Mutating a nanobody against an Acidobacteriota hydrolase

The target was a hydrolase from Acidobacteriota: MASKDNNSRRTIAVDFDGVIADYDGYKGVGVLGAPRGDVRDALALLRAEGWKIVIHTTRGHEEVGEYLRSNLIPHDEINSNSDYRTQGPKPVADVYWDDRAVCYSGDARSDIDRIRAFRTWSGRE

The starting nanobody, numbered sequentially along its chain, was: QVQLVESGGGSVQAGGSLRLSCAASGSDSGFDDMGWYRQAPGKQRELVAAITSSGVAGYADFVKGRFTISRDNAKNTVYLQMNSLKPEDTAVYYCKAIQYLRGSGRYYDAYWGQGTQVTVSS

The two are predicted to dock like this:
């Protein structure tokens, strides 16, 4: 006999290039990196914990949608969170998973140093 | 209504294998994500493995390739093949099934089985 919990979902917004797919700089429409298996597997674990997964990307929906389906990447929505009505393009999420991010620490002065020192794919080999 | 029935637990010597099964019933639309948790005495329940309806599996770090989760969507059944068992794997193993609520992406129901004991002796 099963016990039941009714829960609200937490949401993670996951960047495509540099998180889901390998990325070392934009190379045009249709040029997508290999899927990262460790991220795909982590997303399956997050879904088991009740997370809603929103893909957050500058790429087109059709291109990314096909990639996600063919590589079996767990996801619920792309570039939107239909549970909320908002006027801006940034989807509502509890966490944003991105390879190019600096979390606000509560001290902008120290954060500026981390921003200035941040190295993207363009500053790597 | 919803029932999750675990089976396949028992006692085994270290290095042995067990296969857990969890048959889920009571939903016409089936279940979205399914998984296995475990709880040892005095510890918090912890996620072992999970699998999506499309077959994507994830594992906790401590599994280290020893366990394999699979599912049969037609039978609403999830399996956990446990190999190379260690005494620290001794726990009650719980099946979990998730349904995302239709008409709302904001809420979900989580269902838990009664658990099956796994005991690994050295």
């Amino acid at each position: 006999m099963a016990s039941k919990d009714n829960n609200s979902r937490r949401t993670i917004a996951v960047d495509f290039d540099g998180v889901i797919a390998d990325y070392d700089g934009y190379k045009g429409v249709g040029v997508l990196g290999a899927p990262r298996g460790d991220v795909r597997d982590a997303l399956a674990l997050l879904r088991a914990e009740g997370w809603k997964i929103v893909i957050h990307t500058t790429r087109g929906h059709e291109e990314v949608g096909e990639y996600l389906r063919s590589n079996l990447i767990p996801h619920d929505e792309i570039n939107s969170n239909s549970d909320y009505r908002t006027q801006g393009p940034k989807p509502v999420a509890d966490v944003y998973w991105d390879d190019r991010a600096v979390c606000y620490s509560g001290d902008a002065r120290s954060d500026i140093d981390r921003i200035r020192a941040f190295r993207t794919w363009s500053g790597r080999e | 209504q919803v029932q999750l029935v675990e089976s396949g637990g028992g006692s085994v010597q270290a290095g042995g294998s067990l296969r857990l099964s969890c048959a889920a019933s009571g939903s016409d639309s089936g279940f979205d994500d399914m998984g296995w948790y475990r709880q040892a005495p005095g510890k918090q329940r912890e996620l072992v493995a999970a699998i999506t309806s499309s077959g994507v599996a994830g594992y906790a770090d401590f599994v280290k390739g020893r366990f394999t989760i699979s599912r049969d969507n037609a039978k609403n059944t999830v399996y956990l093949q446990m190999n190379s068992l260690k005494p620290e794997d001794t726990a009650v193993y719980y099946c979990k099934a998730i349904q995302y609520l239709r008409g709302s992406g904001r809420y979900y129901d989580a269902y838990w089985g009664q658990g099956t004991q796994v005991t690994v002796s050295s």

Every structure and every effect on binding described here was computed, not measured in an experiment.

The first candidate combined A57W, G58H and A110H, and was predicted to bind far more loosely than the starting design, which remained the current lead. The binder's Ala57 and Gly58, in CDR2, had grazed target Asp41 and Ala44, while its Ala110, in CDR3, had shared a backbone hydrogen bond with target Asp5. The mutant could not be placed reliably. Larger side chains may have crowded the target's helix, but no mutation could be singled out.

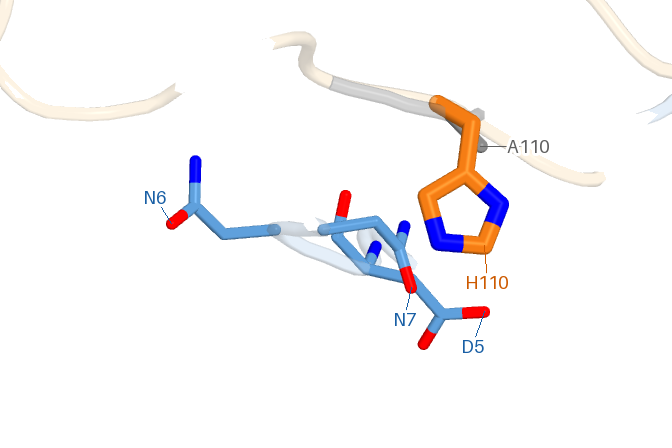
A110H is overlaid on the earlier pose, with the old side chain gray, the new one orange, and target Asp5, Asn6 and Asn7 blue. Here and below, any dashes link polar atoms that lie close in one sampled model; a bond that most other predictions lack is treated as absent in the text.

Computationally, the binder carrying D33Y bound much less favorably than the current lead. Its Asp33, in CDR1, had rested against target Arg47 and formed a salt bridge with it. Tyrosine gave no dependable pose, plausibly because a bulky neutral ring could not replace a short, charged side chain.

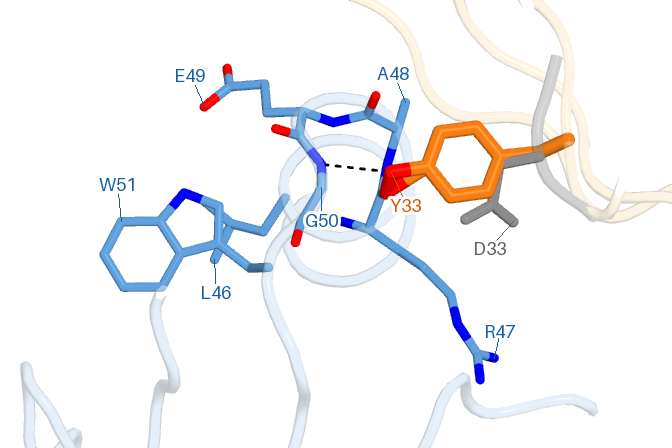
D33Y is shown near target Arg47, Ala48 and Glu49.

Applied to the current lead, S53K, G58S and I98L strongly disfavored predicted binding. In the binder, Ser53 had lacked a persistent contact, Gly58 had skimmed the helix, and Ile98 had packed against target Ala48. With the new binding mode uncertain, the contacts did not explain the loss.

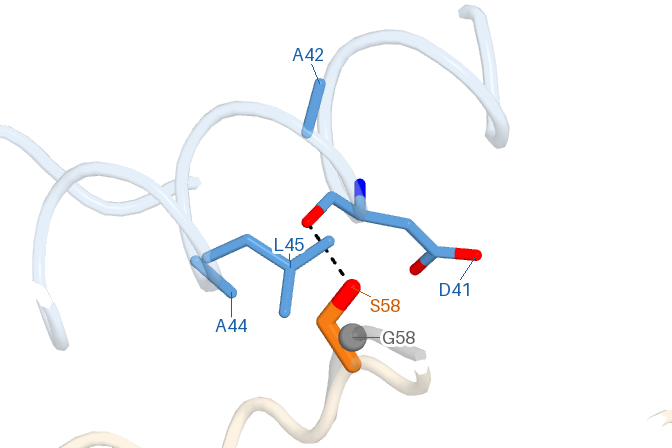
G58S is shown beside target Asp41, Ala44 and Leu45.

Once D33P was made, the modelled interaction was severely undermined, and no convincing pose emerged. Proline lacks the carboxylate that had paired with target Arg47, and its ring may also have constrained CDR1.

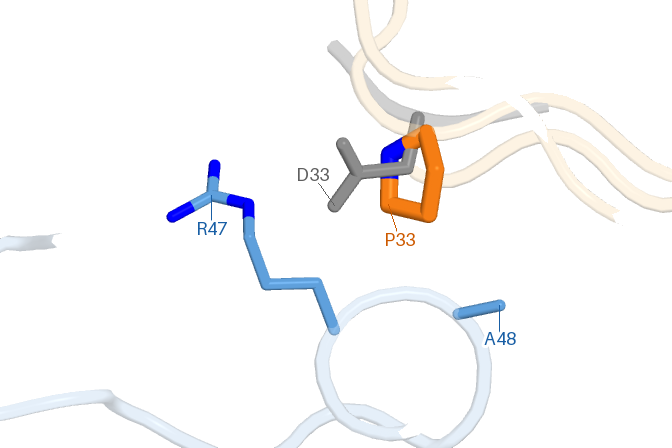
D33P is overlaid on the earlier pose near target Arg47 and Ala48.

Carrying D33E, Y59K and Y108G, the nanobody was expected to bind far more weakly than the current lead. Binder Tyr108 had lain against target Asn7, Ser8, Arg9 and Gly50, with a backbone hydrogen bond to Asn7. Glycine would surrender the ring's packing and loosen the backbone. However, the salt-bridging residue and a light contact with target Leu45 were altered too, and no reliable structure separated the effects.

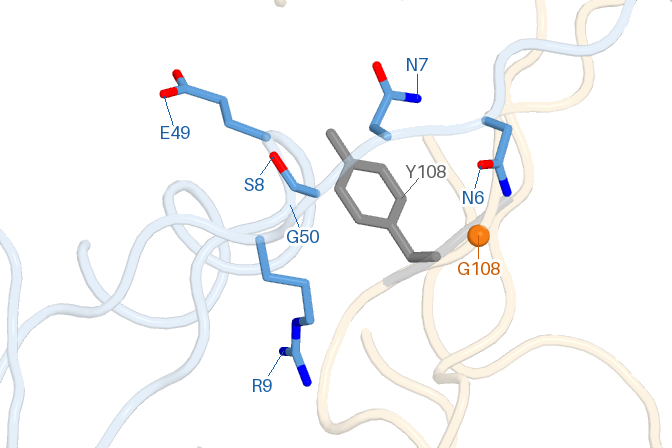
Y108G is overlaid on the earlier pose near target Asn7, Ser8, Arg9 and Gly50.

The next candidate paired G58M with Y100R and was a far looser binder in the prediction. Tyr100, in the binder's CDR3, had packed against target Arg9 and Arg47 and hydrogen-bonded to the latter's backbone. Another arginine there might have been repelled, although the pose was unresolved and methionine beside the helix could also have contributed.

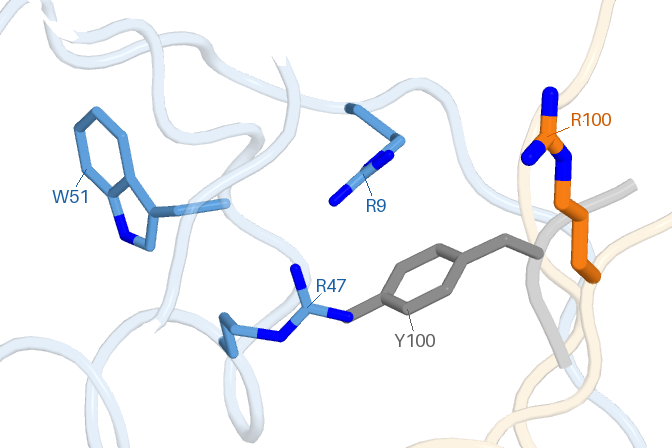
Y100R is overlaid on the earlier pose near target Arg9, Arg47 and Trp51.

In the calculation, the binder carrying S54Q bound more favorably than the current lead and took its place. Ser54, in CDR2, had only brushed target Leu72, whereas glutamine packed against it, probably thanks to its longer reach. Binder Ala50 also gained contact with target Leu45.

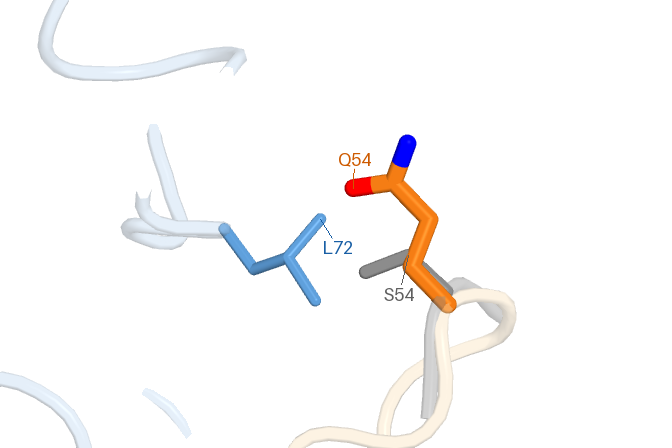
S54Q is shown beside target Leu72.

Added on top of S54Q, the mutations Y100W, R102G and Y107F favored predicted binding, and all were carried forward. Binder Trp100 lost tyrosine's hydrogen bond but kept the packing against target Arg9 and Arg47 and extended it to Gly50. Binder Phe107 met target Asn7 as well as Ser8, while position 102 had no lasting contact before or after. Broader aromatic packing was a plausible explanation, though no mutation was tested alone.

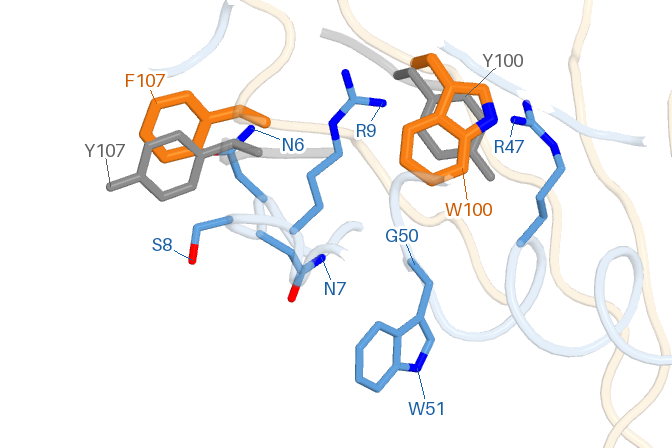
Y100W and Y107F are shown with target Asn7, Ser8, Arg9, Arg47 and Gly50.

With A57T, G58N and I98M in place, the computed interaction was greatly weakened. Small binder residues near target Asp41 and Ala44 had grown, and a flexible methionine had replaced the branched isoleucine against target Ala48. Either change could have spoiled the fit along the helix, but there was no trustworthy pose to check.

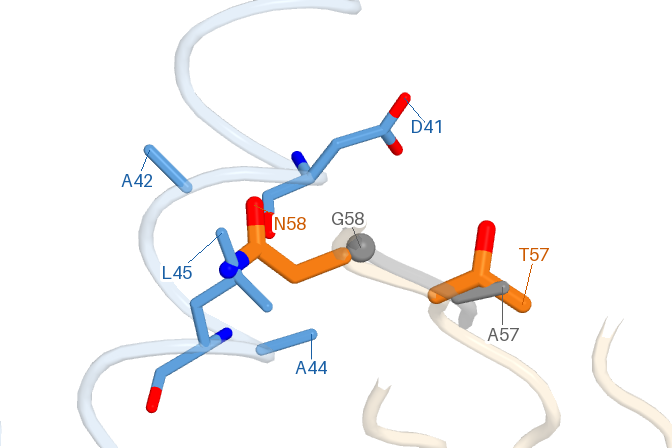
G58N and A57T are overlaid on the earlier pose near target Asp41, Ala44 and Leu45.

Once D33E was made alone, the predicted interaction was badly undermined, and the binder had no well-defined placement. Glutamate keeps aspartate's charge but adds a methylene group. This suggested that pairing with target Arg47 depended on side-chain length and geometry, and that charge alone was insufficient.

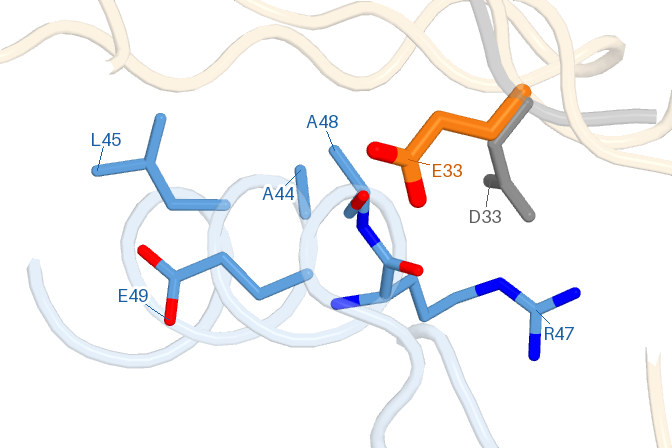
D33E is overlaid on the earlier pose near target Ala44, Arg47 and Ala48.

Carrying D33A, Y59F and Y108L, the candidate was expected to be a much weaker binder than the current lead. Alanine could not form the salt bridge to target Arg47, leucine lacked the flat ring that had covered target Asn7 through Arg9, and phenylalanine removed a hydroxyl from the residue near target Leu45. Without a credible pose, their shares in the loss stayed unknown.

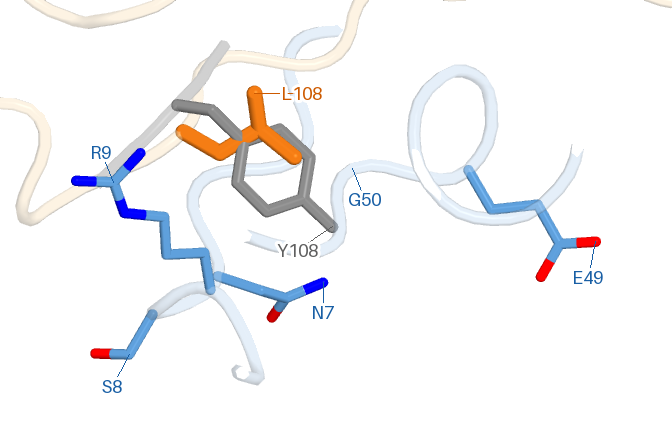
Y108L is shown with target Asn7, Ser8, Arg9 and Gly50.

Introduced together, A57K, K96Y and W100G severely compromised the predicted affinity. Binder Lys57, like alanine, only skimmed target Asp41 and Ala44. Binder Tyr96 packed against target Ala48 but lost lysine's hydrogen bond to that backbone, and Gly100 retained only a glancing contact with target Arg9 in place of tryptophan's broad packing.

Elsewhere, binder Tyr37 lost its hydrogen bond to target Ala48, and binder Ala50 and Thr52 lost their packing against target Leu45 and Ala44, respectively. New packing of binder Leu101 against target Arg47, and a hydrogen bond from binder Tyr108 to the backbone of target Glu49, apparently did not compensate.

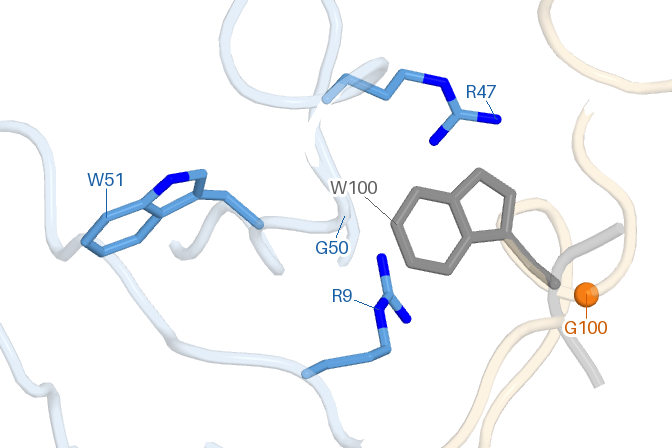
W100G is shown with target Arg9, Arg47 and Gly50.

Evaluated next, D33E with F107Y gave a far looser predicted binder than the current lead, with no settled pose. Binder Phe107 had contacted target Asn7 and Ser8, but tyrosine had been tolerated there earlier. The longer acid facing target Arg47 was the likelier cause, since D33E alone had produced a large loss.

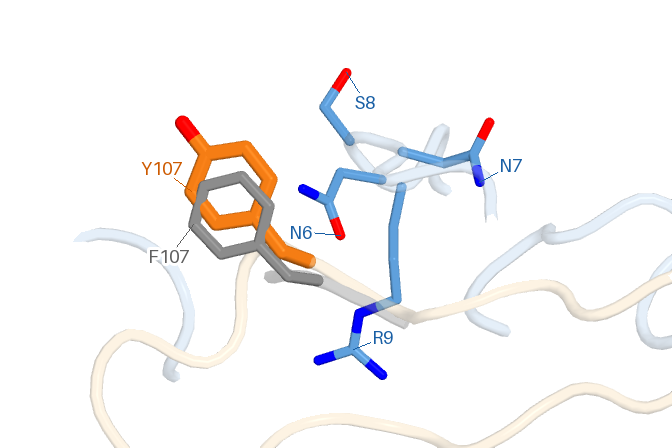
F107Y is shown beside target Asn7 and Ser8.

Computationally, D33Y on the current lead bound very unfavorably, as it had on the starting design. Again the complex could not be modelled with confidence. The mutations adopted since then apparently had not made the salt bridge to target Arg47 dispensable.

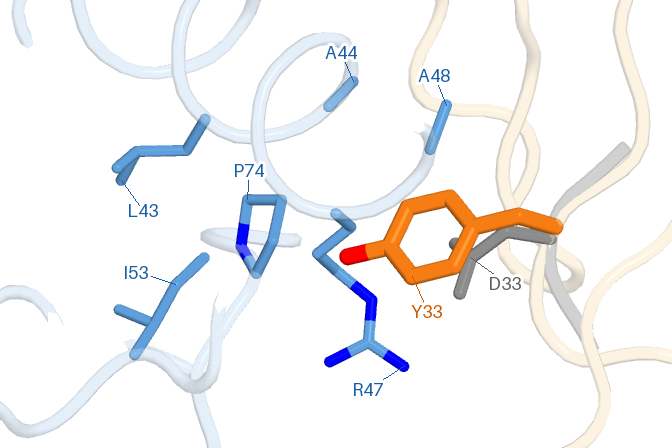
D33Y is overlaid on the earlier pose near target Ala44, Arg47 and Ala48.

Applied to the current lead, Y59I and L101T favored modelled binding, and both were kept. Binder Ile59 touched target Leu45 as lightly as tyrosine had, and Thr101 gave up leucine's faint contact with target Asn6. These contacts did not explain the gain. Leu47, in the binder's framework, newly packed against target Ala48, which may have reflected a small shift in fit.

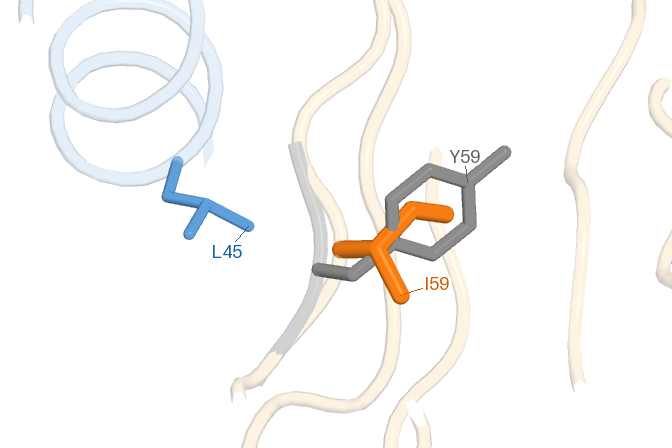
Y59I is shown beside target Leu45.

Once D33E and W100Y were made, the predicted interaction was sharply undermined, leaving no reliable pose. Binder Trp100, which had spanned target Arg9, Arg47 and Gly50, reverted to a smaller but previously tolerated ring. Glutamate at binder position 33 was probably enough to account for the loss.

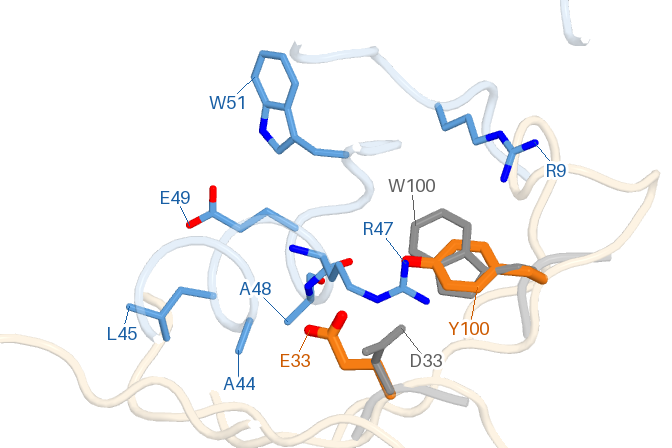
W100Y and D33E are overlaid on the earlier pose near target Arg9, Arg47 and Ala48.

The best design overall carried S54Q, Y59I, Y100W, L101T, R102G and Y107F. It had a confidently modelled interface and was predicted to bind far better than the start. Its sequence was: QVQLVESGGGSVQAGGSLRLSCAASGSDSGFDDMGWYRQAPGKQRELVAAITSQGVAGIADFVKGRFTISRDNAKNTVYLQMNSLKPEDTAVYYCKAIQWTGGSGRFYDAYWGQGTQVTVSS

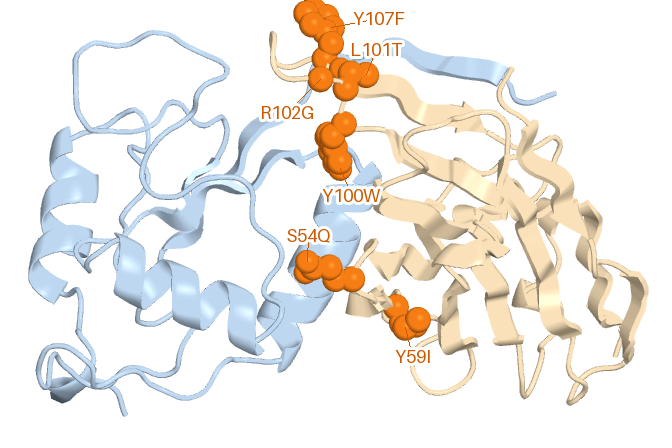
The final complex is shown with the target pale blue, the binder pale orange and the side chains that differ from the start as orange spheres.

The predictions favored a binder that held both the target's N-terminal strand and its helix around Arg47. Along the strand, binder Arg106, Tyr108, Ala110 and Trp112 made backbone hydrogen bonds, and Asp109 formed a salt bridge with target Lys4. At the helix, the clearest preference was for aspartate at binder position 33, where even glutamate fared poorly. Binder Tyr37 and Lys96 donated hydrogen bonds to the backbone of target Ala48, while binder Leu47 and Ile98 supplied nonpolar packing.

Glutamine at binder position 54 was the only gain shown in isolation. The favored designs also had aromatic rings at 100, 107 and 108 and small residues at 57 and 58, though that evidence came from combined mutations. On these predictions, the changes to avoid were replacing Asp33, enlarging Ala57 or Gly58, and removing the ring at 100 or 108.